The binder covers a mostly helical surface of a DUF1127 domain-containing protein from Paracoccus, where acidic side chains lie beside hydrophobic ones. It is a nanobody (VHH), numbered sequentially along its chain rather than by an antibody scheme.

Target sequence: MTVFAQAQNASAATGLRGRLSAAVQRYQENRARNAVYRQTVRELNALTTRDLNDLGISRSMITRLAHEAAWGSSK

Starting nanobody: QVQLQESGGGLVQAGGSLRLSCAASGRTSNIYAMGWFRQAPGKEREFVATVLALVGKTVYADFVKGRFTLSRDNAKNMVYLQMNSLKPEDTAVYYCGARGRAGLLRSVEEVDYWGQGTQVTVSS

Predicted structure:
Amino acid sequence: MTVFAQAQNASAATGLRGRLSAAVQRYQENRARNAVYRQTVRELNALTTRDLNDLGISRSMITRLAHEAAWGSSK
Amino acid sequence: QVQLQESGGGLVQAGGSLRLSCAASGRTSNIYAMGWFRQAPGKEREFVATVLALVGKTVYADFVKGRFTLSRDNAKNMVYLQMNSLKPEDTAVYYCGARGRAGLLRSVEEVDYWGQGTQVTVSS
């Protein structure tokens, strides 16, 4: 193998390892955000109707609020 | 498992402002809601304000009437109570409380963890 080919192979292997590490990190981040989403849905659904009224939350808002808690507001 | 530490109390003249802070440490992932209660001499401890940990929604006691604002800093596990237009009847020990189970925090019975309290004194 030539020196040029070895350098390209080493760079390609380093780049592939970096891309795999980034993919794993993105997967782990998405898992964490989905966990926040599910926990928030569970917590809000566990509130009484009186609690939700005091907070200004209707049950139809719960999925939107949980999504904002997990991924942030679009605004 | 959760420790709460209040700060920011003190002496202030009527009409003045104070900002209370509550720092949570330990197993803070178990906190569903945080809030403030107060106890004046000779009176029962009463609800002031609460916030849900994950969604930032707040509830205030009726006597607050817009004078207090509860906010949170999720990165620091902190809640803040900004108290404006203070009156002598606001004089009390202010306690931070946290709920470690699902549900809103509006009464003393719902609090799982208490801080030590911080004195707020409002002079006329």

All structures and binding effects here are model predictions, and experiments might show otherwise. Each variant is built on, and compared with, the best design so far, called the template.

Problem: What does R106W, in CDR3, do to binding?

Solution: Predicted affinity falls. The binder's Arg106 forms salt bridges with target Asp51 and Asp54, which neutral tryptophan cannot replace. The variant cannot be placed reliably, so its contacts are unknown.

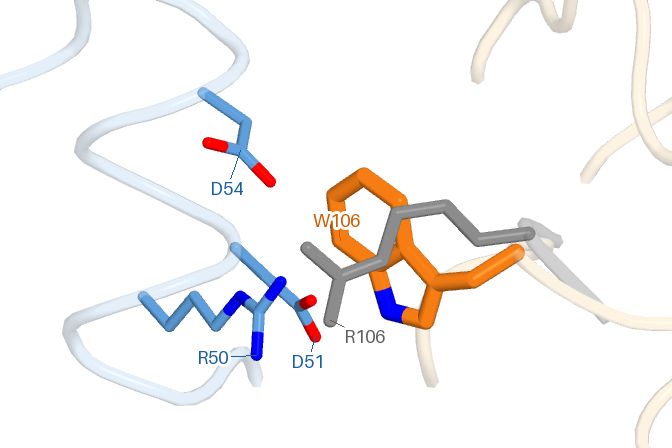
R106W laid onto the template's pose near target Arg50, Asp51 and Asp54, with the old side chain gray, the new one orange and target residues blue. The close-ups each come from a single predicted structure, whose polar contacts are dashed; the discussion ignores those that don't recur across predictions.

Problem: How does Y32H+V59Y, spanning CDR1 and CDR2, compare?

Solution: It comes out ahead in the prediction and becomes the template. His32 keeps tyrosine's contact with target Glu43 and adds a hydrogen bond. Tyr59 lies against target Asp54 but loses valine's contact with target Leu55. Either mutation could be responsible.

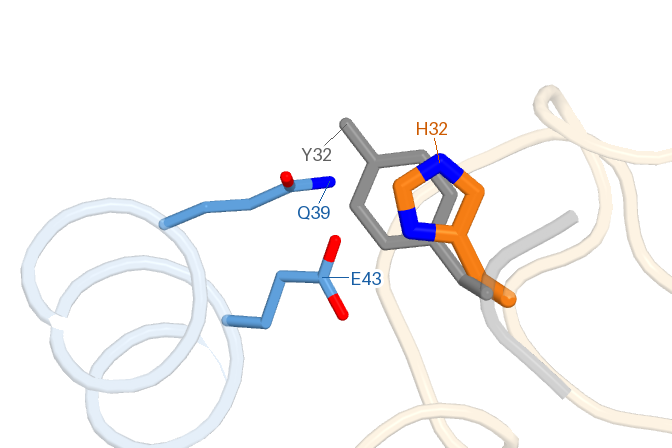
Y32H beside target Gln39 and Glu43.

Problem: What follows from H32S+A33S in CDR1?

Solution: This is a better predicted binder, and both serines are kept. Ser32 gives up the hydrogen bond and only grazes target Glu43, while position 33 makes no consistent contact before or after. The contacts do not explain the gain.

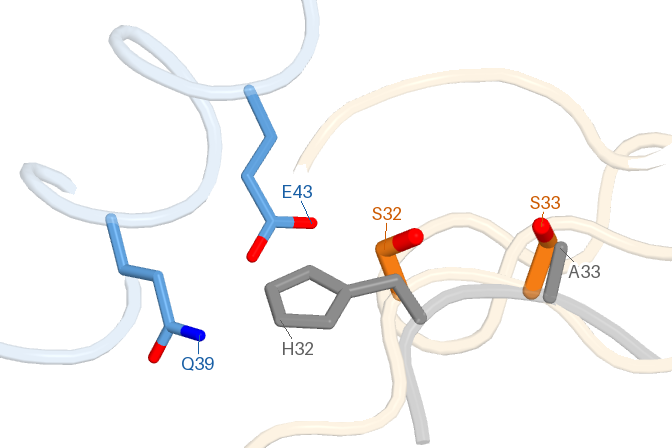
H32S+A33S with target Gln39 and Glu43.

Problem: Does A53L, in CDR2, make a difference?

Solution: Predicted affinity rises, and Leu53 joins the template. Neither alanine nor leucine reliably reaches the target, but the binder's Arg106 now rests against target Arg50. The effect may be indirect, perhaps through loop shape.

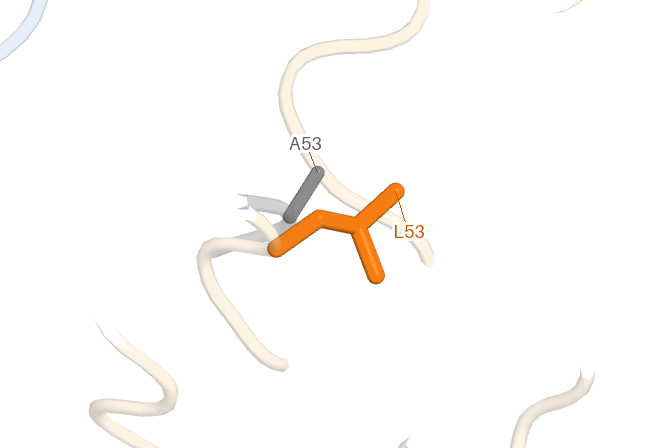
A53L, with no target residue close enough to draw.

Problem: How does the nanobody respond to S32D+K57T?

Solution: It is predicted to bind far more weakly. Asp32 presses a negative charge against target Glu43, which serine only brushed. In CDR2, Lys57 lay along target Leu55 and Ile57, which the shorter threonine scarcely reaches. Repulsion and lost packing may both contribute.

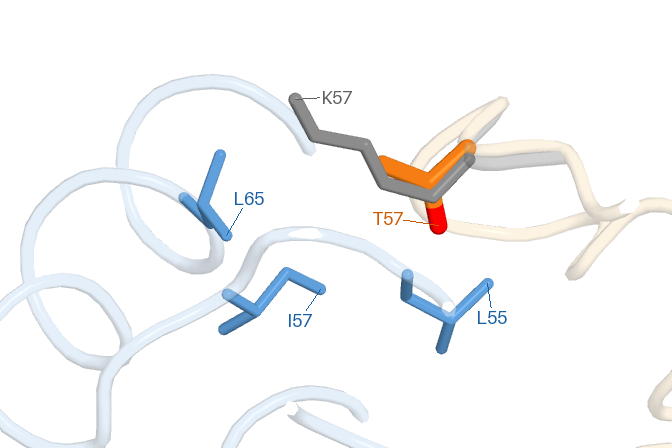
K57T with target Leu55, Ile57 and Leu65.

Problem: And if the pair is S32G+Y59R?

Solution: The variant scores far below the template. Gly32, like serine, skims target Glu43, while Arg59 keeps tyrosine's contact with target Asp54 and adds a salt bridge. These contacts leave the drop unexplained, though glycine might loosen CDR1.

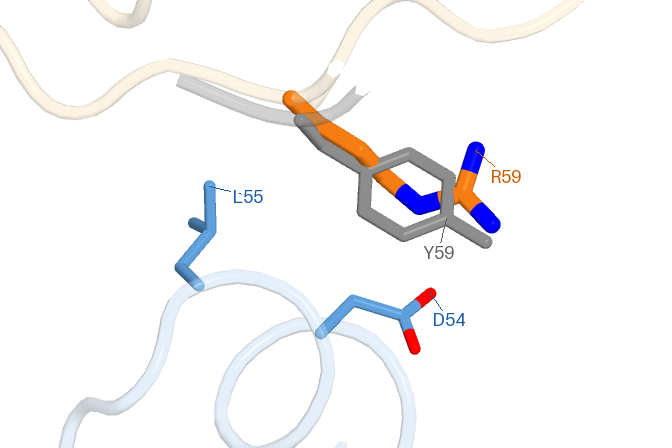
Y59R beside target Asp54 and Leu55.

Problem: What is the effect of Y59K+R106L?

Solution: The result is a poorer predicted binder. Lys59 adds a salt bridge to target Asp54, but Leu106 loses arginine's bridges to both aspartates and only brushes target Asp51. A positive charge at 59 apparently cannot stand in for the one at 106.

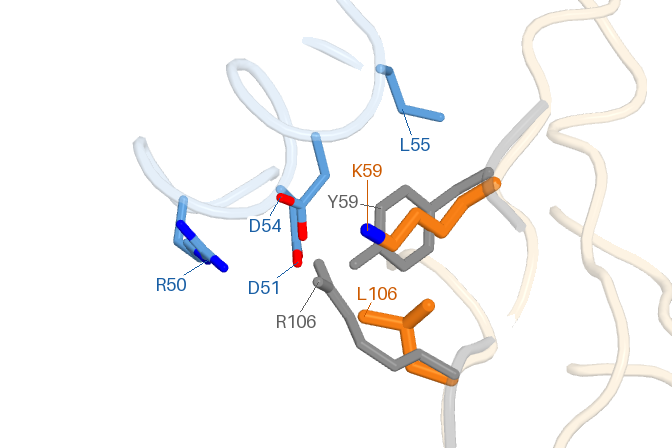
Y59K+R106L with target Arg50, Asp51, Asp54 and Leu55.

Problem: What happens with A102P in CDR3?

Solution: Predicted affinity is essentially unchanged, so the template stays. Neither residue holds a contact with the target, and the loop seems to tolerate proline's restricted backbone.

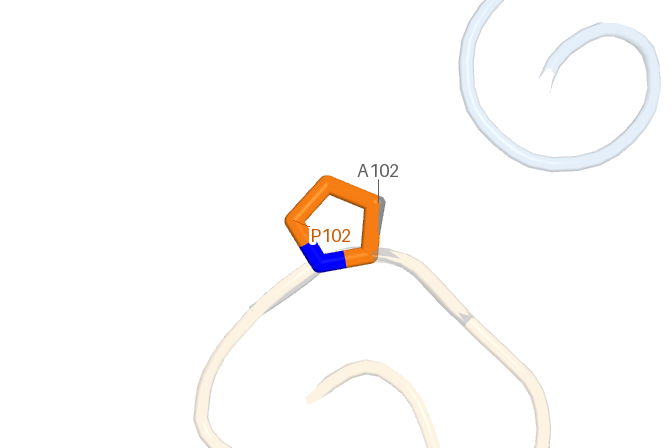
A102P, with no target residue within drawing range.

Problem: Where does V55P+T58L, in CDR2, leave the design?

Solution: It comes out behind in the prediction. Pro55 keeps valine's contact with target Leu44 and adds target Thr40. Thr58 lightly touched target Asp54 and Leu55, whereas Leu58 grazes only the latter. Little contact is lost, so proline may be straining the loop, though its effect is not isolated.

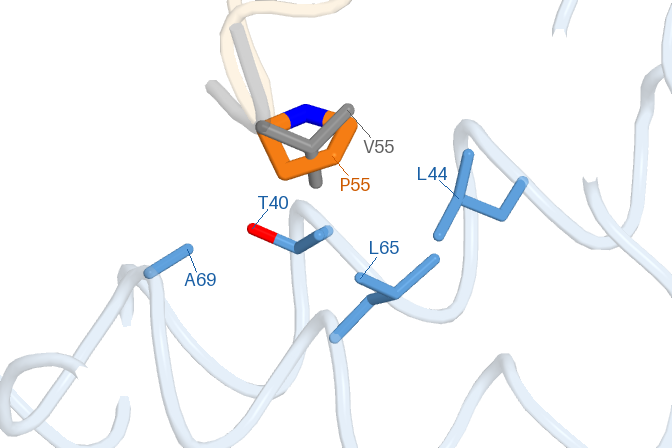
V55P among target Thr40, Leu44, Leu65 and Ala69.

Problem: How does L54M+Y59R fare?

Solution: It scores below the template. In CDR2, Met54 lies against target Gln39 and Thr40 just as leucine did. Arg59 again bridges to target Asp54, while the binder's Arg106 loses its packing against target Arg50. Possibly the two binder arginines compete for the same aspartate.

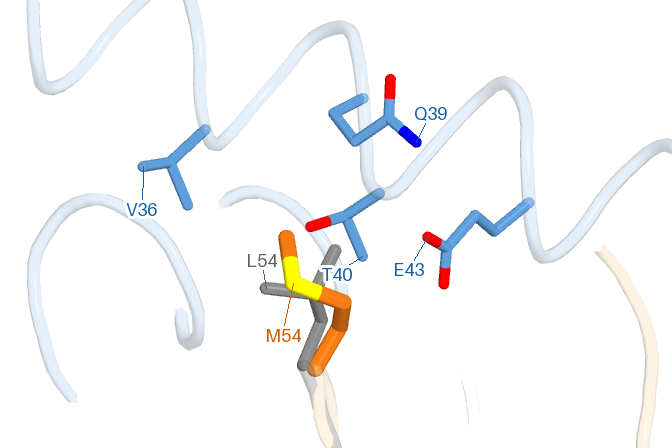
L54M with target Val36, Gln39, Thr40 and Glu43.

Problem: What comes of L104H+R106Y in CDR3?

Solution: Predicted affinity falls steeply. Leu104 rested on target Asp51 and Leu55; His104 hydrogen-bonds to Asp51 and meets target Thr48, but leaves Leu55. Tyr106 has only glancing contact with the aspartates that arginine bridged, and the nanobody shifts on the target. Losing hydrophobic and ionic anchors together is a plausible cause.

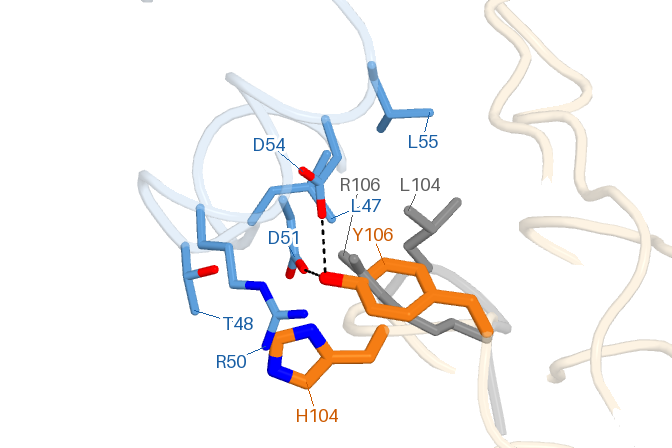
L104H+R106Y with target Leu47, Thr48, Arg50, Asp51, Asp54 and Leu55.

Problem: How does S32I+R106N compare with the template?

Solution: It is predicted to bind more weakly. Ile32 meets target Glu43 more fully than serine did, but Asn106, short and uncharged, makes no lasting contact. The missing salt bridges are the likelier cause.

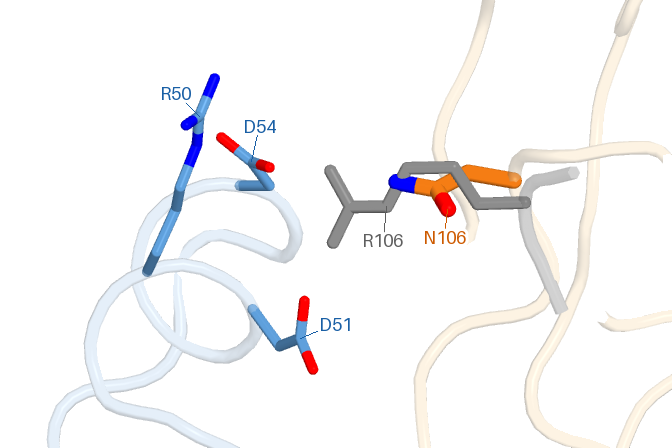
R106N near target Arg50, Asp51 and Asp54.

Problem: What does L54S+L105A, spanning CDR2 and CDR3, bring?

Solution: It scores above the template and replaces it. Ser54 trades leucine's packing against target Gln39 and Thr40 for a hydrogen bond to target Glu43, and the binder's Val55 now reaches target Leu65. Position 105 has no consistent contact either way. A small hydroxyl group plausibly suits this polar spot, but the alanine may contribute too.

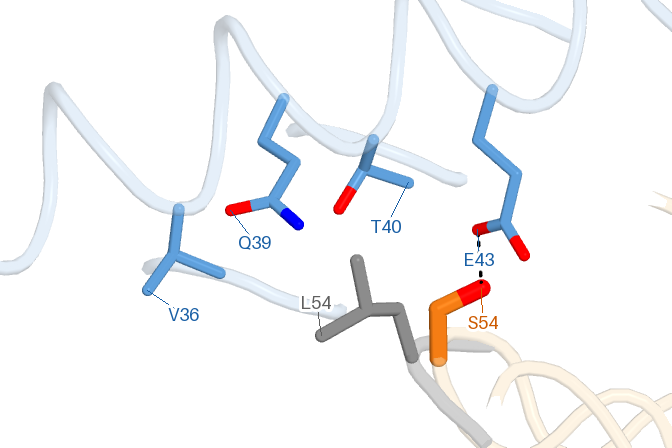
L54S with target Val36, Gln39, Thr40 and Glu43.

Problem: What is the result of V55I+A102P?

Solution: Predicted affinity holds about level, and neither mutation is kept. Ile55 touches target Leu44 and Leu65, as valine did. Pro102 picks up target Ala46, while the binder's Lys57 loses target Ile57 and Leu65. Gains and losses may cancel.

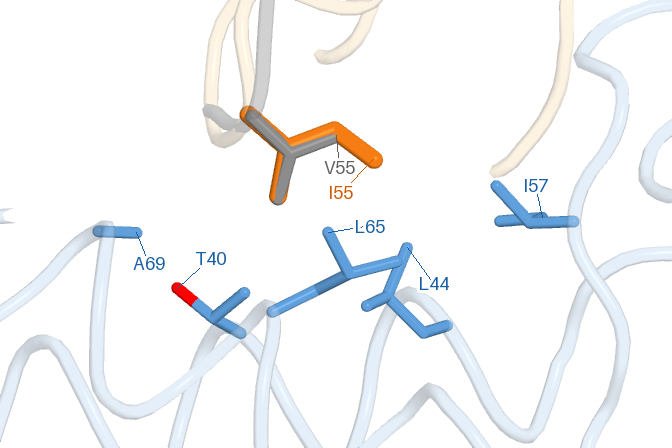
V55I among target Thr40, Leu44, Ile57, Leu65 and Ala69.

Problem: What about N30S+V55I?

Solution: It scores about the same, leaving the template in place. Position 30, in CDR1, has no regular contact as asparagine or serine. Ile55 keeps valine's partners, and the binder's Lys57 again loses target Leu65.

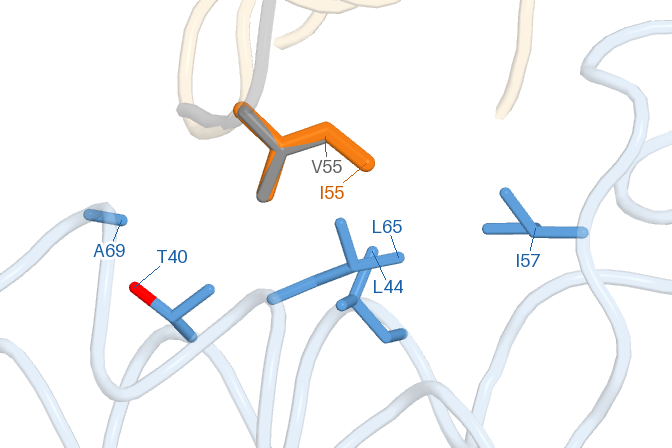
V55I and the surrounding target Thr40, Leu44, Ile57, Leu65 and Ala69.

Problem: How does Y59L+L104F affect binding?

Solution: This is a poorer predicted binder. Leu59 keeps tyrosine's contact with target Asp54. Phe104 retains target Leu55 and adds target Leu47 and Asp51, but the binder's Leu52 loses its hold on target Leu55. The ring may crowd that neighbor, or Tyr59 may be missed.

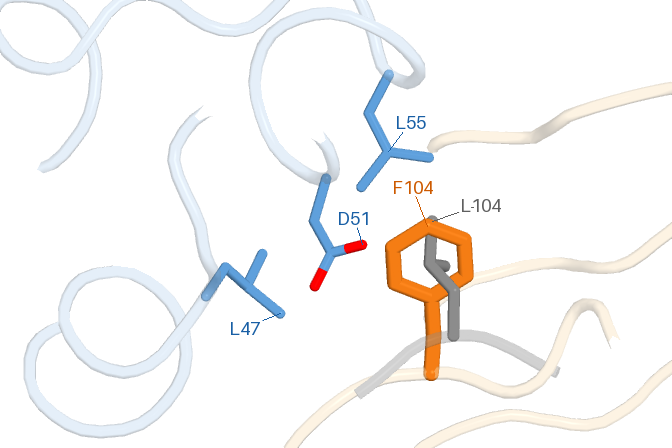
L104F with target Leu47, Asp51 and Leu55.

Problem: What does V55I+T58M do?

Solution: The prediction is practically a tie, and the template stays. Met58 skims target Asp54 and Leu55 as threonine did. Ile55 keeps valine's contacts, while the binder's Lys57 loses target Ile57 and Leu65. That loss of Leu65 accompanies every Ile55 variant, suggesting that isoleucine takes space from the lysine.

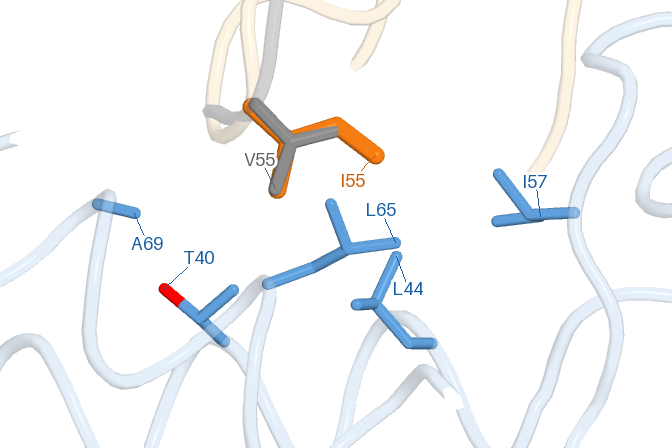
V55I shown with target Thr40, Leu44, Ile57, Leu65 and Ala69.

The best design overall carries Y32S+A33S+A53L+L54S+V59Y+L105A. It is a far better predicted binder than the starting nanobody, with moderate confidence in its modelled interface.

Final sequence: QVQLQESGGGLVQAGGSLRLSCAASGRTSNISSMGWFRQAPGKEREFVATVLLSVGKTYYADFVKGRFTLSRDNAKNMVYLQMNSLKPEDTAVYYCGARGRAGLARSVEEVDYWGQGTQVTVSS

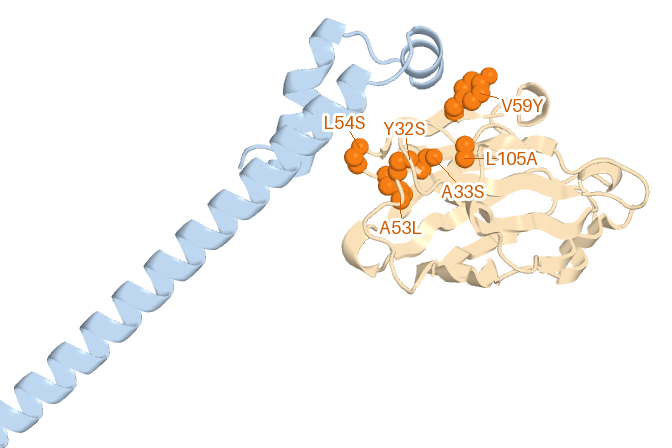
The final complex, with the target pale blue, the binder pale orange and side chains that differ from the start as orange spheres.

The predictions favor a binder that meets this target through CDR2 and CDR3. They favor arginine at binder position 106, bridging target Asp51 and Asp54 despite the like charge of target Arg50 nearby. Every variant that replaces it falls behind.

The target's hydrophobic patch is best met with aliphatic surfaces: binder Leu52 and Leu104 against target Leu55, binder Val55 against target Leu44 and Leu65, and the long chain of binder Lys57 across target Leu55, Ile57 and Leu65. At the acidic edges, the favored design has Ser54 hydrogen-bonding to target Glu43 and Tyr59 resting on target Asp54. Behind the contact surface, leucine is preferred to alanine at binder position 53.

The predictions also argue against an acid at binder position 32, proline at 55, a short side chain at 57, a positive charge at 59 and aromatic rings at 104. Each of these appears only alongside another mutation, so those cautions are tentative.